# Editing a nanobody against a DUF982 protein

The target was a DUF982 domain-containing protein from Phyllobacterium zundukense.

Target sequence: MRNRPFPYVTIMTERVGRMHNVSSVEEAAEWLVMYWPRKHGEKLEAARRACLDCLEGTVTCTAARDAFIDAAKEADIYIRQQKV

Starting nanobody, numbered sequentially along the chain: QVQLQESGGGLVQAGGSLRLSCAASGRTSSGFVVGWFRQAPGKEREFVAAIVWLGGSTKYVDSVKGRFTISRDNSKNTVYLEMNSLKPEDTAVYYCGAGSLISLTIYSASSYKYWGQGTQVTVSS

The two are predicted to dock like this:
Amino acid sequence: MRNRPFPYVTIMTERVGRMHNVSSVEEAAEWLVMYWPRKHGEKLEAARRACLDCLEGTVTCTAARDAFIDAAKEADIYIRQQKV
Amino acid sequence: QVQLQESGGGLVQAGGSLRLSCAASGRTSSGFVVGWFRQAPGKEREFVAAIVWLGGSTKYVDSVKGRFTISRDNSKNTVYLEMNSLKPEDTAVYYCGAGSLISLTIYSASSYKYWGQGTQVTVSS
């Protein structure tokens, strides 16, 4: 019920060349707040808003995922996304 | 909107343990982060640990890693800080704070909007 899954998005992590597949809005929100490599960014802020709005039911998981991808590209950690 | 109340502080000898509680009431959401901060006399509030309410991810300041554990009990709307191997340097007033993921900087006390009253922890040598 709480889990808002989406097709995975692969990002590079600061743990030395590791990659991680992010596959839910909850996980994306946690990464944006707890593990993000930049403190600031227009896309970062938009992604935090989109994730929160999705968790509150006012935007889709797809909208939150798209915002997360934009934030990952802004932070230069985007690798790939799941083909659908 | 969100009301926080700390408890569990006290006087303990070095090497001892305490468990702090932060009871939340009012409106809480899956986007909230709860953090523990501490403030010694003459110093600013410093970050200790934080937990994301829904997902349970945690972060700790390096000086408490391995000694302190933050956790939560969703059924009681309560966040805990289990403090082990306490040192005199841990002496402070401990505060729990809550913030929305929108404007939060995890390590910065000024980004948390809701605060409890604080609970004193004193570690004697």

Every structure and binding outcome here came from prediction, not measurement.

## Mutant 1: Trp31 and Gln101

Tryptophan in place of the binder's Gly31 (CDR1), with glutamine in place of Leu101 (CDR3), severely compromised predicted affinity. Gly31 had made no lasting contact, while Leu101 had rested against target Val33 and Arg48. Losing that hydrophobic contact may have mattered, but the mutant could not be placed reliably and the edits were not separated.

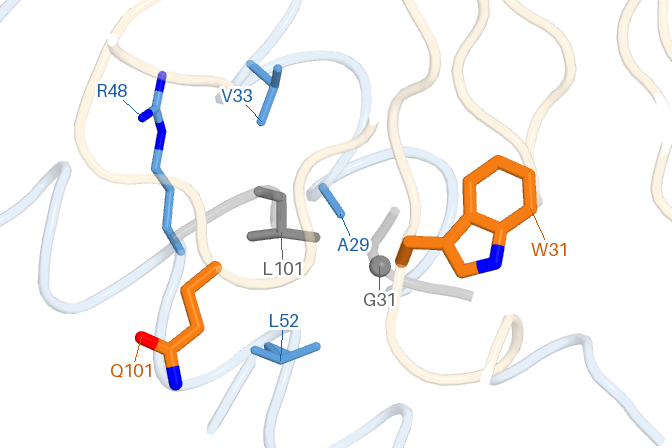
Trp31 and Gln101 overlaid on the earlier pose, with old side chains gray, new ones orange, and target Ala29, Val33, Arg48 and Leu52 blue. Each close-up shows one of several predicted models, with close polar atoms joined by dashes; some don't hold up in repeat predictions, and the text doesn't count them.

## Mutant 2: Asp101 and Gln104

According to the prediction, the mutant with aspartate in place of Leu101 and glutamine in place of Leu104 bound far worse than the current lead, still the starting design. No dependable pose emerged. Leu104 had hydrogen-bonded to target Arg48 through backbone, which glutamine could also do, so a charge in Leu101's packing site seemed the likelier problem.

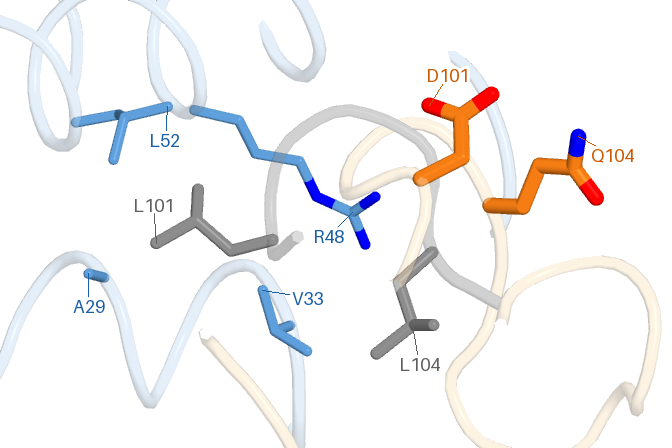
Asp101 and Gln104 overlaid on the earlier pose, with target Ala29, Val33, Arg48 and Leu52.

## Mutant 3: Met50 and Asp55

With methionine in place of Ala50 and aspartate in place of Gly55, both in CDR2, the modelled binder engaged the target far less strongly than the current lead did. Ala50 had grazed target Met34, and Gly55 had made a backbone hydrogen bond to target Glu30. Aspartate might repel that glutamate, though the mutant's placement was uncertain.

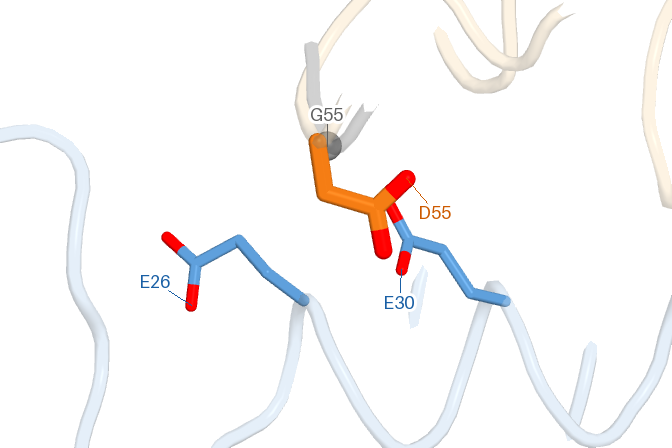
Asp55 overlaid on the earlier pose, with target Glu26 and Glu30.

## Mutant 4: Asp105

Aspartate in place of Thr105 in CDR3 boosted predicted affinity, and this mutant became the current lead. Threonine had lacked a steady partner, whereas aspartate formed a salt bridge with target Lys39. Binder Leu101 also gained a backbone hydrogen bond to target Arg48. These gains apparently outweighed losing binder Lys59's hydrogen bond to target Met34 and binder Ile106's packing against target Val33.

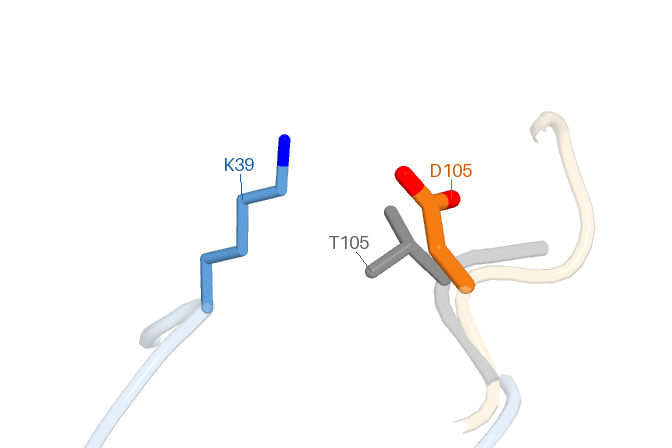
Aspartate in place of Thr105, with target Lys39.

## Mutant 5: Tyr33 and Arg52

The mutant with tyrosine in place of the binder's Val33 (CDR1) and arginine in place of Val52 (CDR2) was predicted to bind far worse than the current lead. Binder Val33 had only brushed the target's own Val33, while Val52 had sat against target Glu30 and Met34. Crowding was plausible, but there was no trustworthy pose to confirm it.

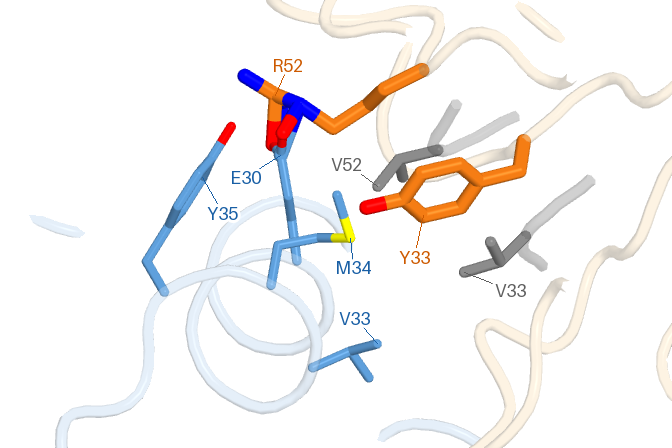
Binder Tyr33 and Arg52, with target Glu30, Val33, Met34 and Tyr35.

## Mutant 6: Thr52 and Gly102

With threonine in place of Val52 and glycine in place of Ile102 (CDR3), the modelled binder engaged the target much less strongly than the current lead did. Threonine kept valine's packing and added a hydrogen bond to target Glu30. Glycine gave up isoleucine's packing against target Arg48, Arg49 and Leu52, and binder Leu101 and Leu104 lost their backbone bonds to Arg48, making glycine the likelier cause.

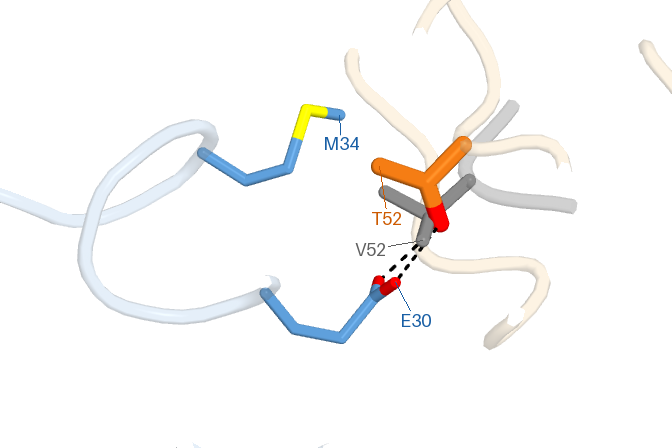
Threonine in place of Val52, with target Glu30 and Met34.

## Mutant 7: Gln102

Glutamine in place of Ile102 compromised predicted affinity relative to the current lead. It still lay against target Arg49 but lost Arg48 and Leu52. A branched hydrocarbon probably suited that leucine and the arginines' aliphatic stems better than a polar amide did.

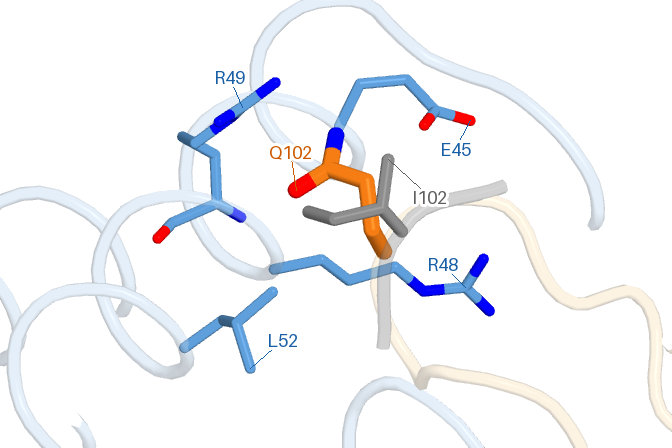
Glutamine in place of Ile102, with target Glu45, Arg48, Arg49 and Leu52.

## Mutant 8: Phe101

According to the prediction, the mutant with phenylalanine in place of Leu101 bound worse than the current lead. In that lead, leucine nestled among target Ala29, Cys51 and Leu52. The ring lay against target Val33, Arg48 and Leu52 and missed Ala29 and Cys51, suggesting that shape mattered as well as hydrophobicity.

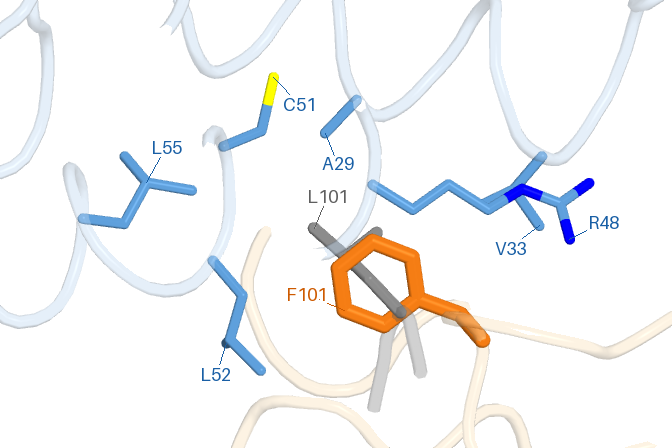
Phenylalanine in place of Leu101, with target Ala29, Val33, Arg48, Cys51 and Leu52.

## Mutant 9: Val32

With valine in place of Phe32 in CDR1, the modelled binder engaged the target less strongly than the current lead did. Phenylalanine had leaned on target Ala29 and Glu30. Valine held no stable contact, probably because it was too short to reach that helix.

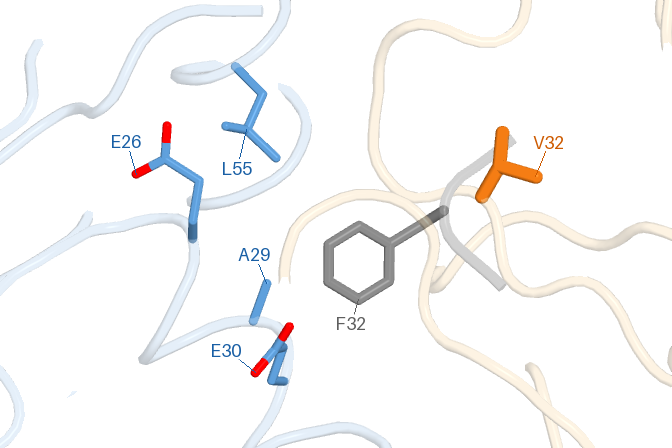
Valine in place of Phe32, with target Glu26, Ala29, Glu30 and Leu55.

## Mutant 10: Ala52 and Asn106

Alanine in place of Val52, with asparagine in place of Ile106 (CDR3), cut predicted affinity far below the current lead's. Both original side chains had packed against target Met34. Shrinking one and making the other polar may have uncovered that methionine, although the mutant had no reliable pose.

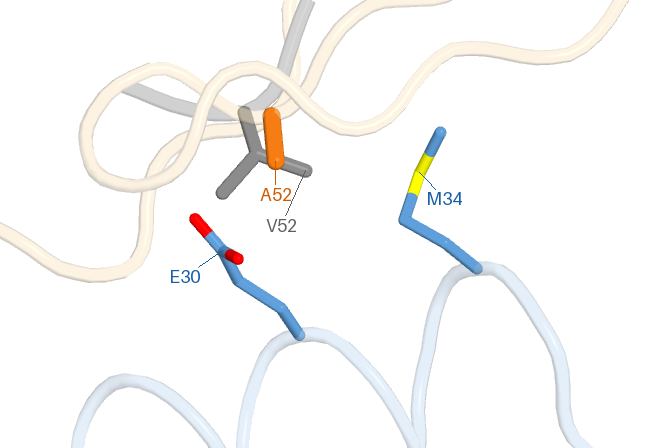
Alanine in place of Val52, with target Glu30 and Met34.

## Mutant 11: Met33 and Tyr56

The mutant with methionine in place of the binder's Val33 and tyrosine in place of Gly56 (CDR2) was predicted to bind about as well as the current lead, and was not kept. Met33 reached target Met34, Tyr56 made a backbone hydrogen bond to target Glu30, and binder Lys59 regained its bond to Met34. Losing binder Leu101's backbone bond to target Arg48 may have offset these gains.

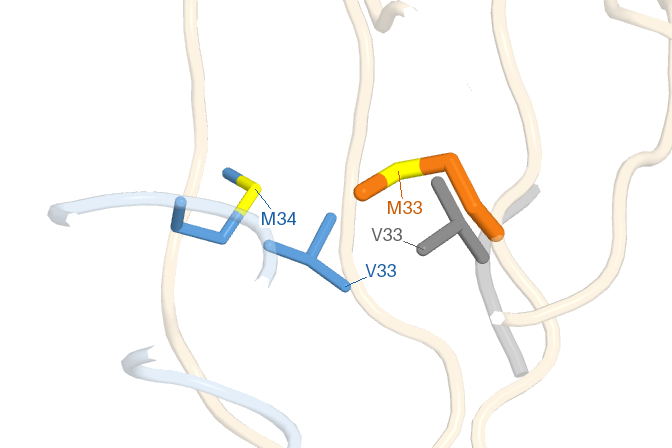
Methionine in place of binder Val33, with target Val33 and Met34.

## Mutant 12: Arg59 and Phe104

With arginine in place of Lys59 (CDR2) and phenylalanine in place of Leu104 (CDR3), the modelled binder engaged the target far less strongly than the current lead did. Arginine kept lysine's packing against target Met34 and Tyr35 and bonded to Met34's backbone, while phenylalanine reached target Val33. Binder Ser103 gained a backbone bond to target Glu45 as binder Leu101 lost its own to target Arg48. These contacts did not explain so large a drop.

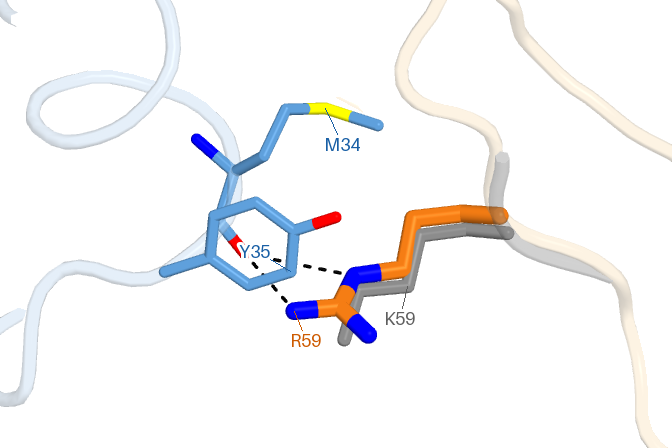
Arginine in place of Lys59, with target Met34 and Tyr35.

## Mutant 13: Leu56

Leucine in place of Gly56 left predicted affinity about level with the current lead's, and was not carried forward. Both residues merely skimmed target Glu30. As with tyrosine earlier, there seemed to be room here but little for a side chain to gain.

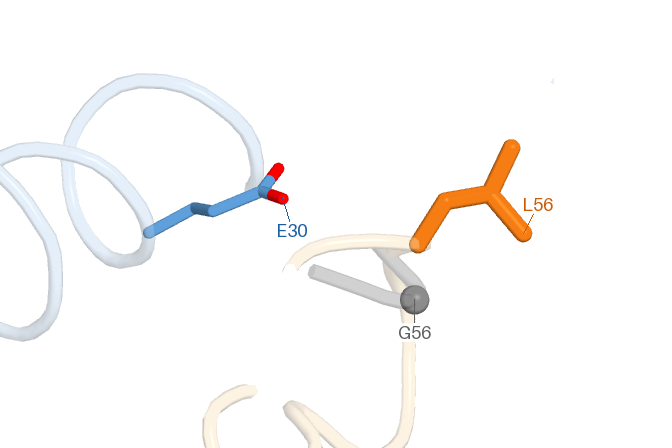
Leucine in place of Gly56, with target Glu30.

## Mutant 14: Gly103

According to the prediction, the mutant with glycine in place of Ser103 bound better than the current lead, which it replaced. Serine had lightly touched target Arg48, and glycine only grazed target Glu45 and Arg48, so contacts did not account for the gain. Glycine's backbone freedom may have helped CDR3 settle.

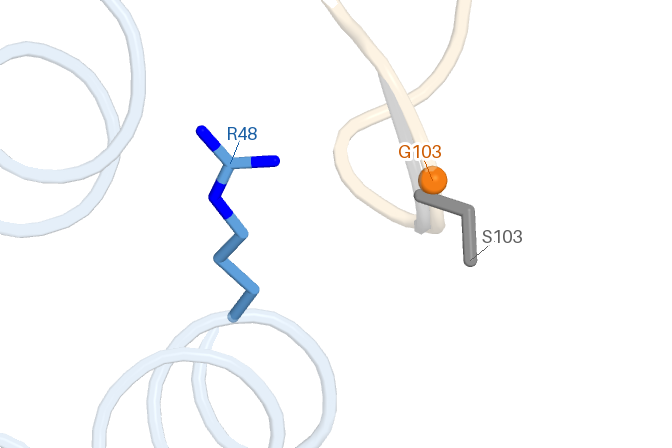
Glycine in place of Ser103, with target Arg48.

## Mutant 15: Arg53 and Trp58

With arginine in place of Trp53 and tryptophan in place of Thr58, both in CDR2, the modelled binder engaged the target more strongly than the current lead did. Both edits were kept. Neither residue at position 53 had a steady contact, position 58 still only brushed target Met34 and Tyr35, and binder Leu101 lost packing against target Val33. The cause of the gain remained unclear.

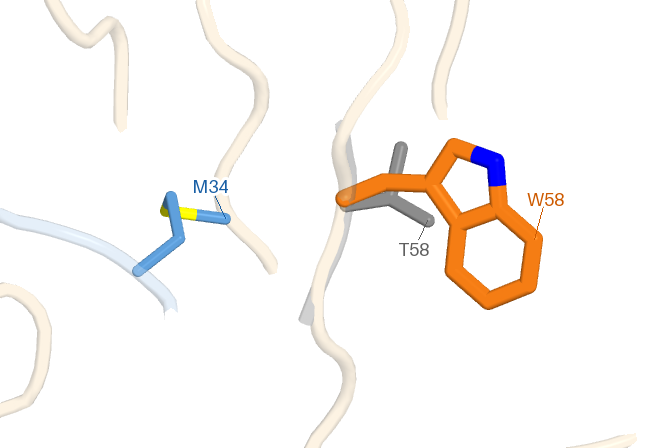
Tryptophan in place of Thr58, with target Met34.

## Mutant 16: Lys32 and Tyr104

Lysine in place of Phe32, with tyrosine in place of Leu104, sharply compromised predicted affinity relative to the current lead. By then Phe32 covered target Ala29, Glu30, Val33 and Leu55, a mostly nonpolar patch unlikely to favor lysine. Leu104 had supplied a backbone bond to target Arg48. With no credible pose, either edit could have been responsible.

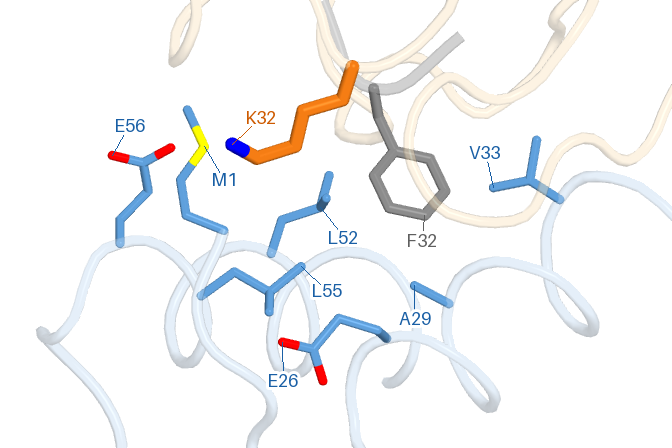
Lysine in place of Phe32, with target residues including Ala29, Val33 and Leu55.

## Mutant 17: Trp101

The mutant with tryptophan in place of Leu101 was predicted to bind far worse than the current lead. Tryptophan kept leucine's contacts and added target Val33 and Leu55, and new contacts formed elsewhere. However, binder Phe32 came off target Ala29 and Glu30, and binder Ser57 lost its backbone bond to Glu30. The bulky ring may have displaced its neighbours.

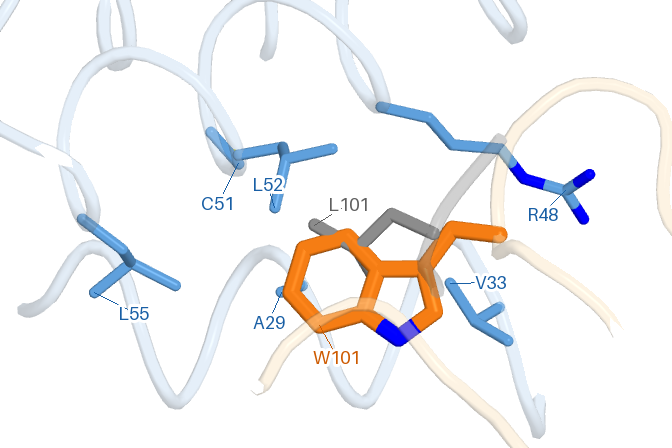
Tryptophan in place of Leu101, with target Ala29, Val33, Cys51, Leu52 and Leu55.

## Mutant 18: Trp32

With tryptophan in place of Phe32, the modelled binder engaged the target much less strongly than the current lead did. The larger ring kept target Ala29 and Leu55 but lost Glu30 and Val33, while binder Leu101 shifted from target Cys51 to Val33. Polar gains, including a renewed salt bridge from binder Asp105 to target Lys39, apparently could not compensate for the disturbed packing.

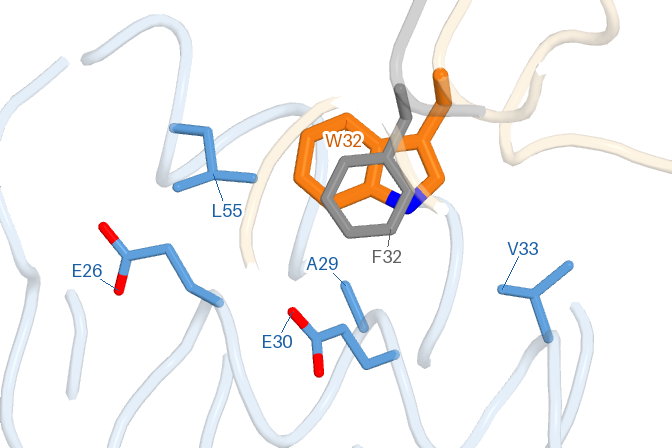
Tryptophan in place of Phe32, with target Ala29, Glu30, Val33 and Leu55.

## The final design

Mutant 15 was the best overall and was predicted to bind far better than the start. It carried arginine in place of Trp53, tryptophan in place of Thr58, glycine in place of Ser103 and aspartate in place of Thr105, and its interface was modelled with confidence.

Final sequence: QVQLQESGGGLVQAGGSLRLSCAASGRTSSGFVVGWFRQAPGKEREFVAAIVRLGGSWKYVDSVKGRFTISRDNSKNTVYLEMNSLKPEDTAVYYCGAGSLIGLDIYSASSYKYWGQGTQVTVSS

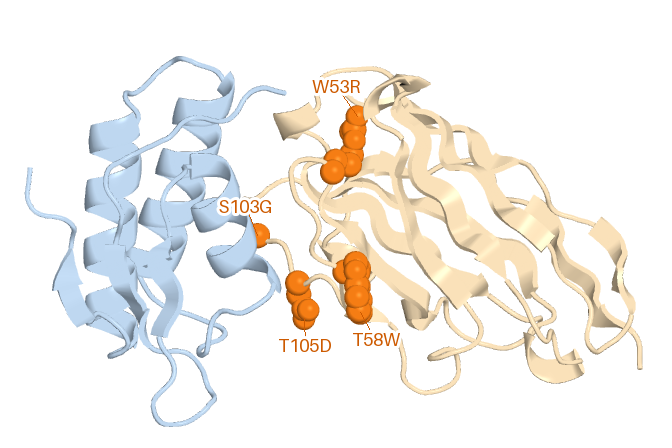
The final complex, with the target pale blue, the binder pale orange and side chains that differ from the start as orange spheres.

## What the target wanted

The predictions favored closely fitted hydrophobic side chains against the target's helices: binder Phe32 over target Ala29, Glu30, Val33 and Leu55, binder Leu101 among target Ala29, Cys51 and Leu52, and binder Ile102 along target Arg48, Arg49 and Leu52. Binder Val52, Lys59 and Ile106 surrounded target Met34, though none was edited alone. Hydrogen bonds tied binder Gly56 and Ser57 to target Glu30, and the CDR3 backbone to target Arg48.

The predicted gains came from binder positions with little initial contact: glycine at 103, the Arg53 and Trp58 pair, and aspartate at 105, although its salt bridge was not among the final contacts. Position 56 tolerated bulk without benefit. The predictions argued against aromatic rings at 101, a smaller or larger replacement for Phe32, and a polar side chain at 102. Polar residues at 101 and replacements at 52 or 104 also fared badly, but were tried only alongside other edits.